# Design review: a nanobody against a DUF4926 domain-containing protein

The nanobody covers a patch of strands and adjoining loops on its target, a DUF4926 domain-containing protein. This surface mixes aromatic and aliphatic side chains with glutamates, lysines and exposed backbone.

Target sequence: MTFKEFDSVKVKKDYPEYKLKKGSIGAIVECFQKPNEAYLVEFSDSSGEAICTEFFKPYELENVG

Starting nanobody: QVQLQESGGGLVQPGGSLRLSCAASGFTYEIYAEYWVRQAPEKGLEWVSTIYVDDGSTYYKDSVKGRFTVSRDNAKNTLYLQMNSLKPEDAAQYYCATLVVYDDDLYEYRGQGTQVTVSS

Here is the predicted structure of the unmutated complex.
């Protein structure tokens, strides 16, 4: 698996439909393995409030730091 | 055509219980996993719980562990969320989502939601 649960990740492009900009940081909340890798990611604002929780492929994400 | 219908929401007092259901219909493909997300007024979608269909393993957001139980009736393609010890912060529109395997890939379907209100 490219990522694991609770990794911090960021999106590689804008997702206007989710109100996310390139570089928005979220946390992996689920890792799906079948048939291919996919991830459920929760993005939060600076106060810790959820912005969105959405499904991503590994090529749409990268580790933070 | 795939359809998801949530039900079981309502008004409950703090400390009370509700059981949400999510009935799935129109599936001709393997359901891999299902999950609950919720949205409180003026807030974003927050992950709550996940269940994997093949081995029945379950996962929960820390704030609901020990209070919520996700389960599934595989024969009926129905997802459940048993919510006990409800708190005002649990009040939200609850959505189910289903991950299906089709054409060697994963696709997500999401329902319309059911409202949970917790009044003191």
């Amino acid at each position: 698996m490219t990522f694991k649960e609770f990794d911090s990740v960021k999106v590689k492009k804008d997702y206007p439909e989710y109100k996310l900009k390139k570089g928005s940081i979220g946390a992996i909340v689920e890792c799906f393995q079948k048939p291919n890798e996919a991830y459920l990611v929760e993005f939060s604002d600076s106060s810790g409030e959820a912005i969105c929780t959405e499904f991503f492929k590994p090529y749409e994400l990268e580790n933070v730091g | 055509q795939v359809q998801l219908q949530e039900s079981g929401g309502g008004l409950v007092q703090p400390g009370g219980s509700l059981r949400l259901s999510c009935a799935a219909s129109g599936f001709t493909y393997e359901i891999y996993a299902e999950y609950w997300v919720r949205q409180a007024p003026e807030k974003g979608l927050e992950w709550v719980s996940t269940i994997y269909v093949d081995d029945g393993s379950t996962y929960y957001k820390d704030s609901v562990k020990g209070r919520f139980t996700v389960s599934r009736d595989n024969a009926k393609n129905t997802l459940y969320l048993q919510m006990n010890s409800l708190k005002p912060e649990d009040a939200a529109q609850y959505y189910c989502a289903t991950l299906v395997v089709y054409d060697d890939d994963l696709y997500e379907y999401r329902g319309q939601g059911t409202q949970v209100t917790v009044s003191s």

All structures and binding changes described here are computed predictions, not experimental observations. Numbering is sequential along each chain and follows no antibody scheme.

At the start, the binder's CDR1 and CDR3 cover target F32, P35, L40 and F55, while CDR2 meets target E30. The framework makes backbone hydrogen bonds with target A50 and T53, and salt bridges with target E42, E49 and E54. Each variant is built on and compared with the incumbent, the best design so far.

## 1. Y35R

Y35R, in CDR1, is predicted to be deleterious. The binder's tyrosine rests against target L40, whereas the arginine variant cannot be placed reliably. A flexible, charged side chain is probably a poor partner for that leucine.

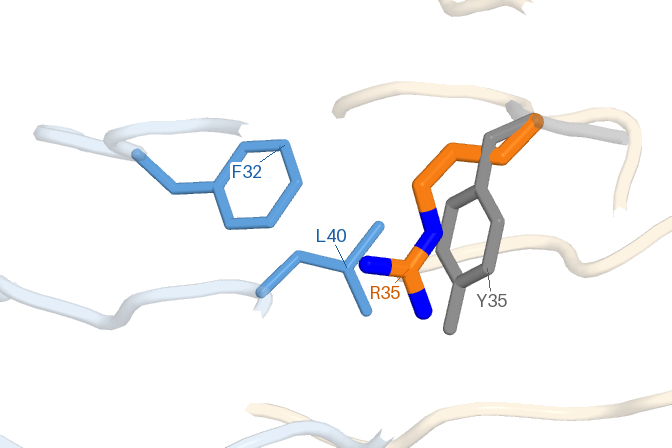
Y35R laid onto the earlier design's pose, with the old side chain gray, the new one orange and target F32 and L40 blue. Dashes in these pictures mark polar contacts in a single prediction; only those that persist from model to model count as bonds in the text.

## 2. Y35F

With Y35F, predicted affinity falls. Phenylalanine keeps the ring that meets target L40, yet the modelled complex becomes uncertain. The missing hydroxyl seems to matter, though the tyrosine's contacts do not show why.

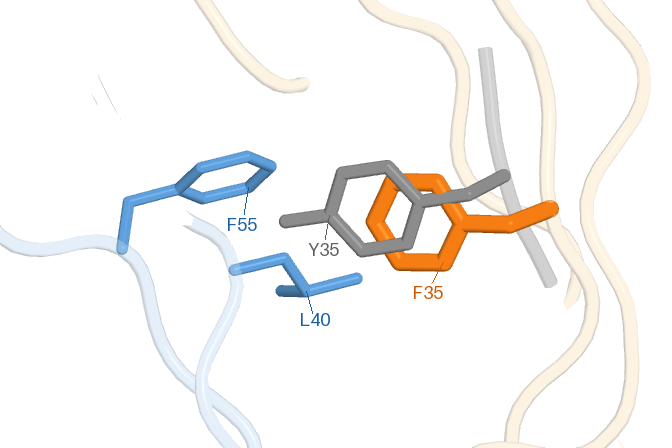
Y35F beside target L40 and F55.

## 3. V101I

The CDR3 replacement V101I is predicted to be neutral. Valine touches target P35, and the longer isoleucine also reaches target K34. The added contact brings no evident benefit, so the starting design remains the incumbent.

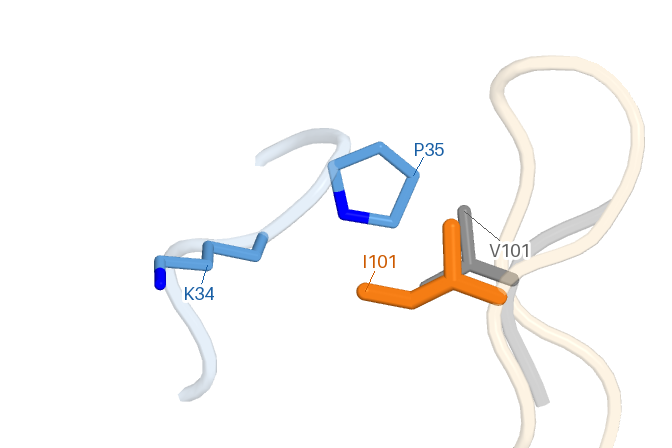
V101I with target K34 and P35.

## 4. D105W

D105W, also in CDR3, is inferior by the score. The aspartate forms a salt bridge with target K57, which tryptophan cannot supply. Lost charge pairing or added bulk could be responsible, but the variant has no dependable structure to distinguish them.

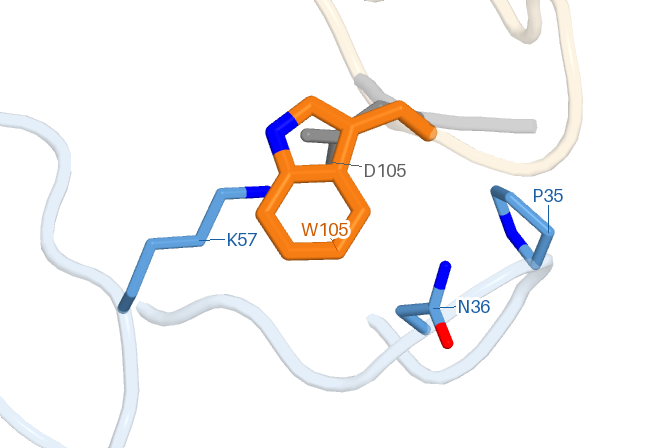
D105W with target P35, N36 and K57.

## 5. Y59I+L99E+L106I

Predicted affinity falls with Y59I+L99E+L106I. In the incumbent, CDR2's Y59 contacts target E30, and both CDR3 leucines lie against target F32 and F55, with L106 also meeting target P35. The variant's binding mode is unresolved. A glutamate beside the phenylalanines is plausibly costly, but no replacement is isolated here.

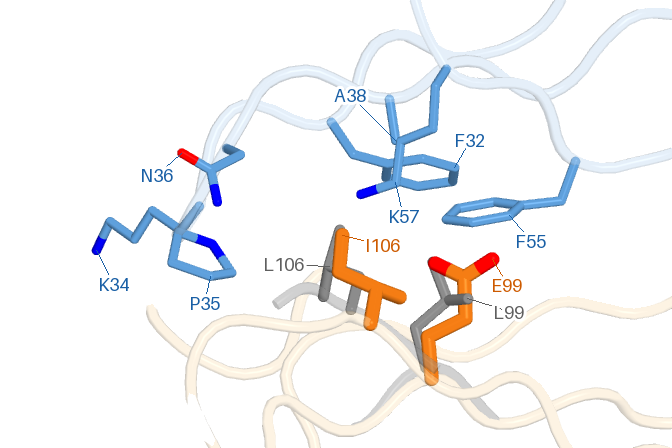
L106I and L99E laid onto the earlier design's pose, near target F32, P35 and F55.

## 6. L106Y

L106Y is predicted to be beneficial and enters the incumbent. Tyrosine retains the leucine's contacts with target F32, P35 and F55, extends to K34, N36 and A38, and hydrogen-bonds to the backbone of K34 and N36. A ring with a polar tip appears well suited to a hydrophobic patch bordered by loop backbone.

Elsewhere, binder Y52 gains packing against target E30, and binder R110 gains a hydrogen bond to the backbone of target T53. Binder Y32 loses its hydrogen bond to target Q33, while binder L45 and W47 lose contact with target C52 and L40, respectively.

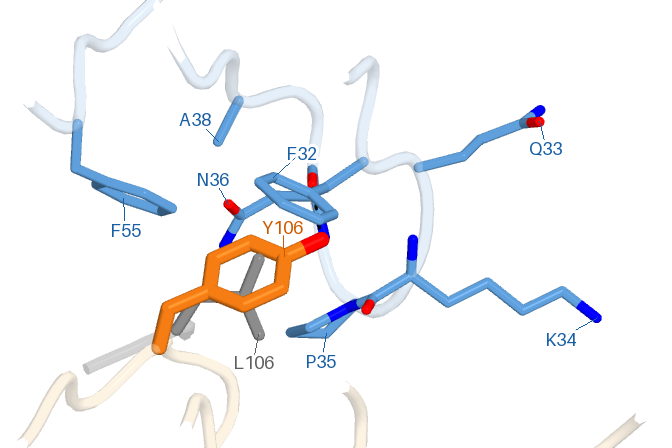
L106Y among target F32, K34, P35, N36, A38 and F55.

## 7. Y32W

In CDR1, Y32W is inferior by the score. Binder Y32 leans on target F32, and no trustworthy arrangement emerges with tryptophan. The larger ring system may be hard to accommodate.

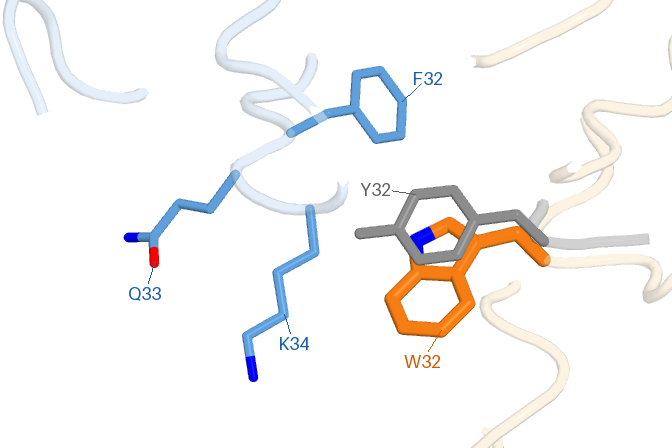
Y32W beside target F32, Q33 and K34.

## 8. T50I+D104E+Y106N

With T50I+D104E+Y106N, predicted affinity falls sharply, and the variant's placement is uncertain. Isoleucine lacks the hydroxyl through which CDR2's T50 hydrogen-bonds to target E30, and asparagine lacks the ring that spreads over target F32, P35 and F55. Binder D104 bonds to target N36 through its backbone, which glutamate could preserve. T50I and Y106N are thus likelier causes, although the effects cannot be separated.

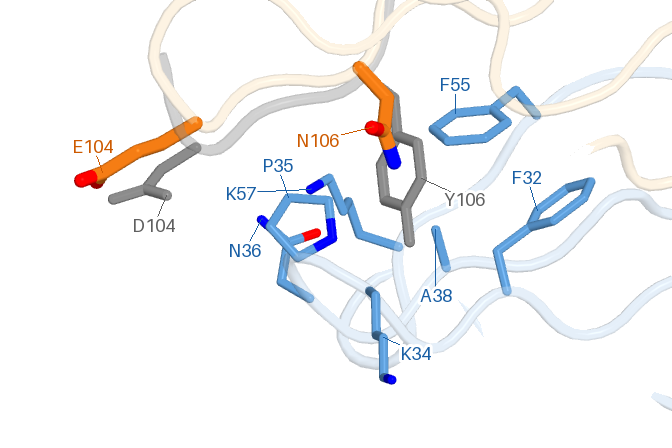
Y106N and D104E laid onto the earlier design's pose, near target F32, P35, N36, F55 and K57.

## 9. D104Y

D104Y leaves predicted affinity about unchanged and is not kept. Either residue hydrogen-bonds to target N36 through its own backbone, which probably explains why such a different side chain is tolerated.

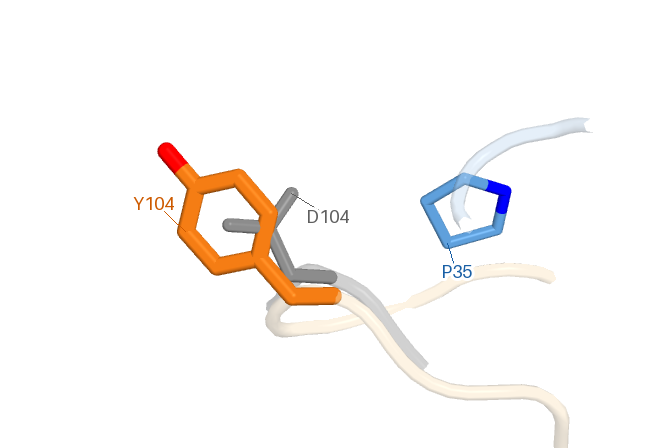
D104Y near target P35.

## 10. Y106I

The replacement Y106I is predicted to be deleterious. Isoleucine offers neither the tyrosine's broad ring nor its hydroxyl for bonding to the backbone of target K34 and N36. The new contacts are unknown, but hydrophobicity alone seems unable to match tyrosine here.

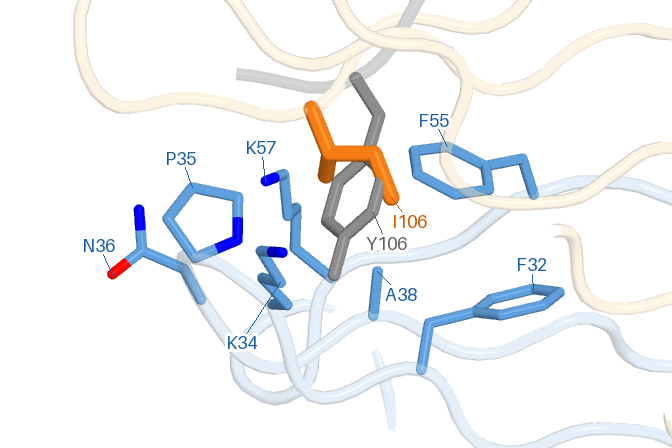
Y106I among target F32, K34, P35, N36 and F55.

## 11. Y32E

Predicted affinity rises with Y32E, which joins L106Y in the incumbent. Glutamate touches target F32 just as tyrosine does, so the contacts do not explain the gain. A smaller, negative side chain may suit the neighbourhood of target K34, which would also fit the result with tryptophan, but no salt bridge is modelled.

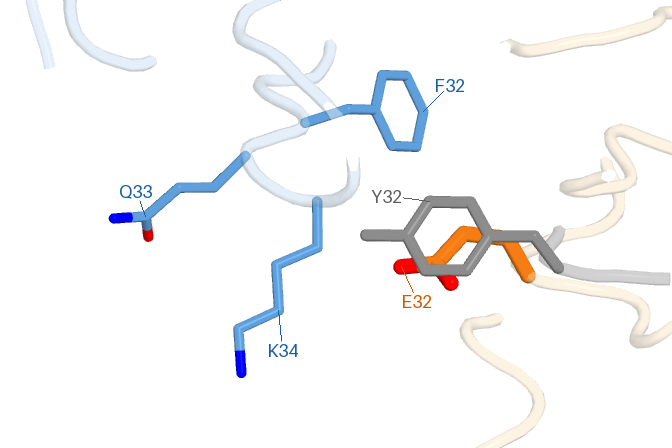
Y32E beside target F32, Q33 and K34.

## 12. D104G

D104G is equivalent by the score, and the incumbent keeps its aspartate. The backbone hydrogen bond to target N36 survives removal of the side chain, again suggesting that the main chain does the work here.

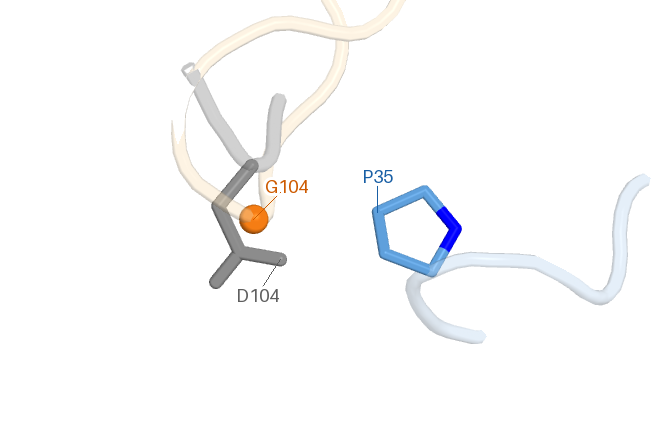
D104G near target P35.

## 13. Y35T

Y35T is predicted to be strongly deleterious. In this incumbent, binder Y35 contacts both L40 and F55 on the target. Threonine is probably too short to span them, though the model gives no reliable view of the variant.

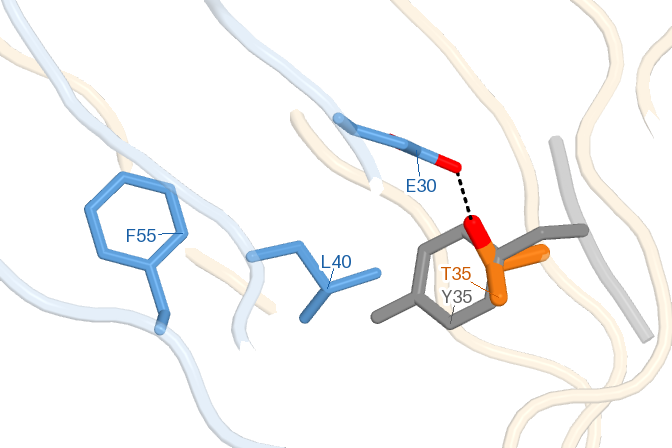
Y35T with target E30, L40 and F55.

## 14. Y35M

Y35M is far inferior by the score. Methionine is hydrophobic enough for target L40 and F55, yet no convincing complex results. Together with arginine, phenylalanine and threonine, it suggests that this position depends on both the ring and the hydroxyl.

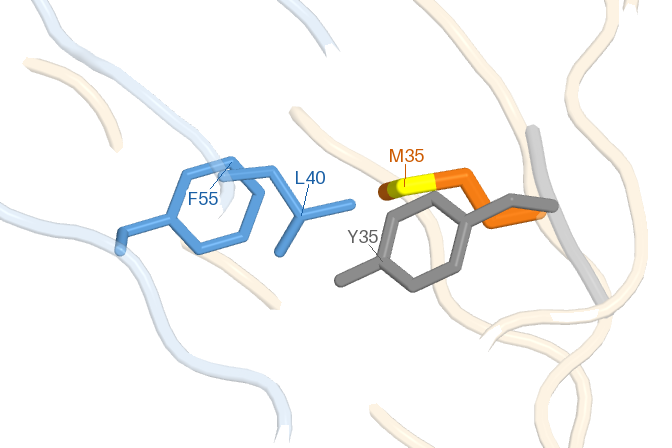
Y35M beside target L40 and F55.

## 15. V101L

Predicted affinity falls steeply with V101L. Valine sits against target P35, while the leucine's position is undetermined. Since its isomer isoleucine is tolerated, shape probably matters more than size: branching at the beta carbon may support the conformation of CDR3.

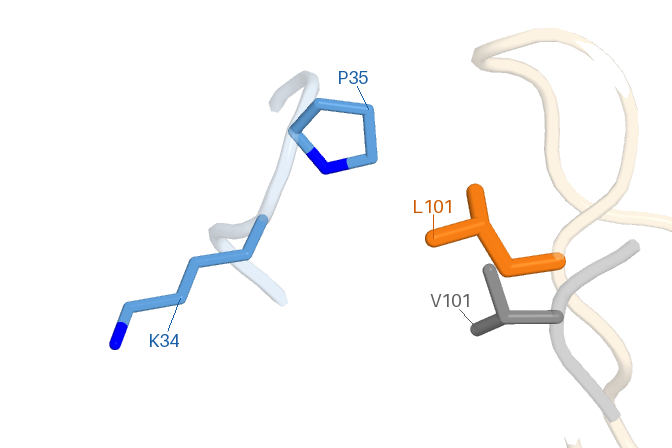
V101L with target K34 and P35.

## 16. Y52R+Y59H+V101I

Y52R+Y59H+V101I is far superior by the score and becomes the incumbent. In CDR2, R52 exchanges the tyrosine's hydrogen bond to target E30 for a salt bridge, while keeping the bond to the backbone of target C31 and the contact with target F32. Binder Y59 only grazes target E30, whereas H59 lies against it and forms a hydrogen bond. Binder I101 keeps the contact with target P35, and binder W47 gains packing against target T53.

Better pairing with the E30 carboxylate is the likely explanation, since V101I alone is neutral in the starting design. Neither CDR2 replacement is tested alone, so the gain belongs to the combination.

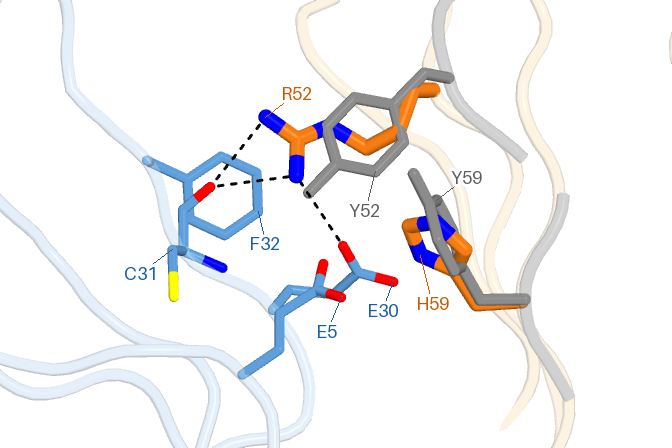
Y52R and Y59H with target E5, E30, C31 and F32.

## The resulting design

The best design carries Y32E+Y52R+Y59H+V101I+L106Y. Its predicted affinity is far above that of the starting nanobody, and its interface is modelled with confidence.

Final sequence: QVQLQESGGGLVQPGGSLRLSCAASGFTYEIEAEYWVRQAPEKGLEWVSTIRVDDGSTHYKDSVKGRFTVSRDNAKNTLYLQMNSLKPEDAAQYYCATLVIYDDDYYEYRGQGTQVTVSS

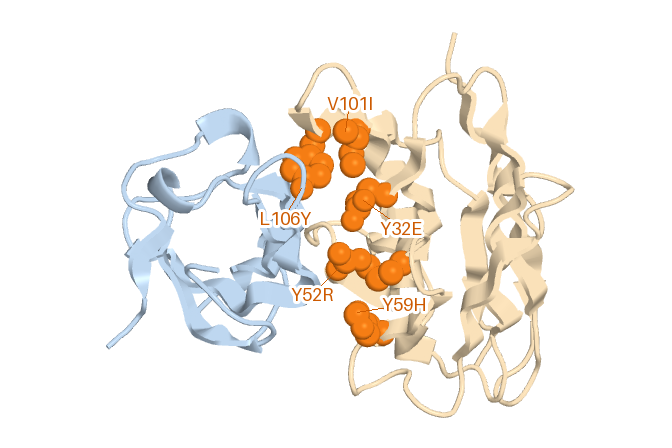
The whole final complex, with the target pale blue, the binder pale orange and side chains that differ from the start as orange spheres.

## What this target wants

Over the target's hydrophobic patch, the predictions favor tyrosine at binder positions 35 and 106. The first covers target L40, and the second covers target F32 and F55 while bonding to the adjacent loop backbone. Around target E30, they favor positive charge and hydrogen-bond donors, supplied together by binder R52, H59 and T50.

They also favor glutamate over tyrosine or tryptophan at binder position 32, valine or isoleucine at 101, and keeping the aspartate at 105 opposite target K57. Binder position 104 tolerates both glycine and tyrosine. Binder L99 and T50 are replaced only in combinations, and the framework contacts never, so their individual requirements remain open.

The predictions argue against replacing binder Y35 or Y106, introducing tryptophan at 32 or 105, and placing leucine at 101. Even a conservative replacement can lower predicted affinity on this surface when it removes a hydroxyl or moves a branch point.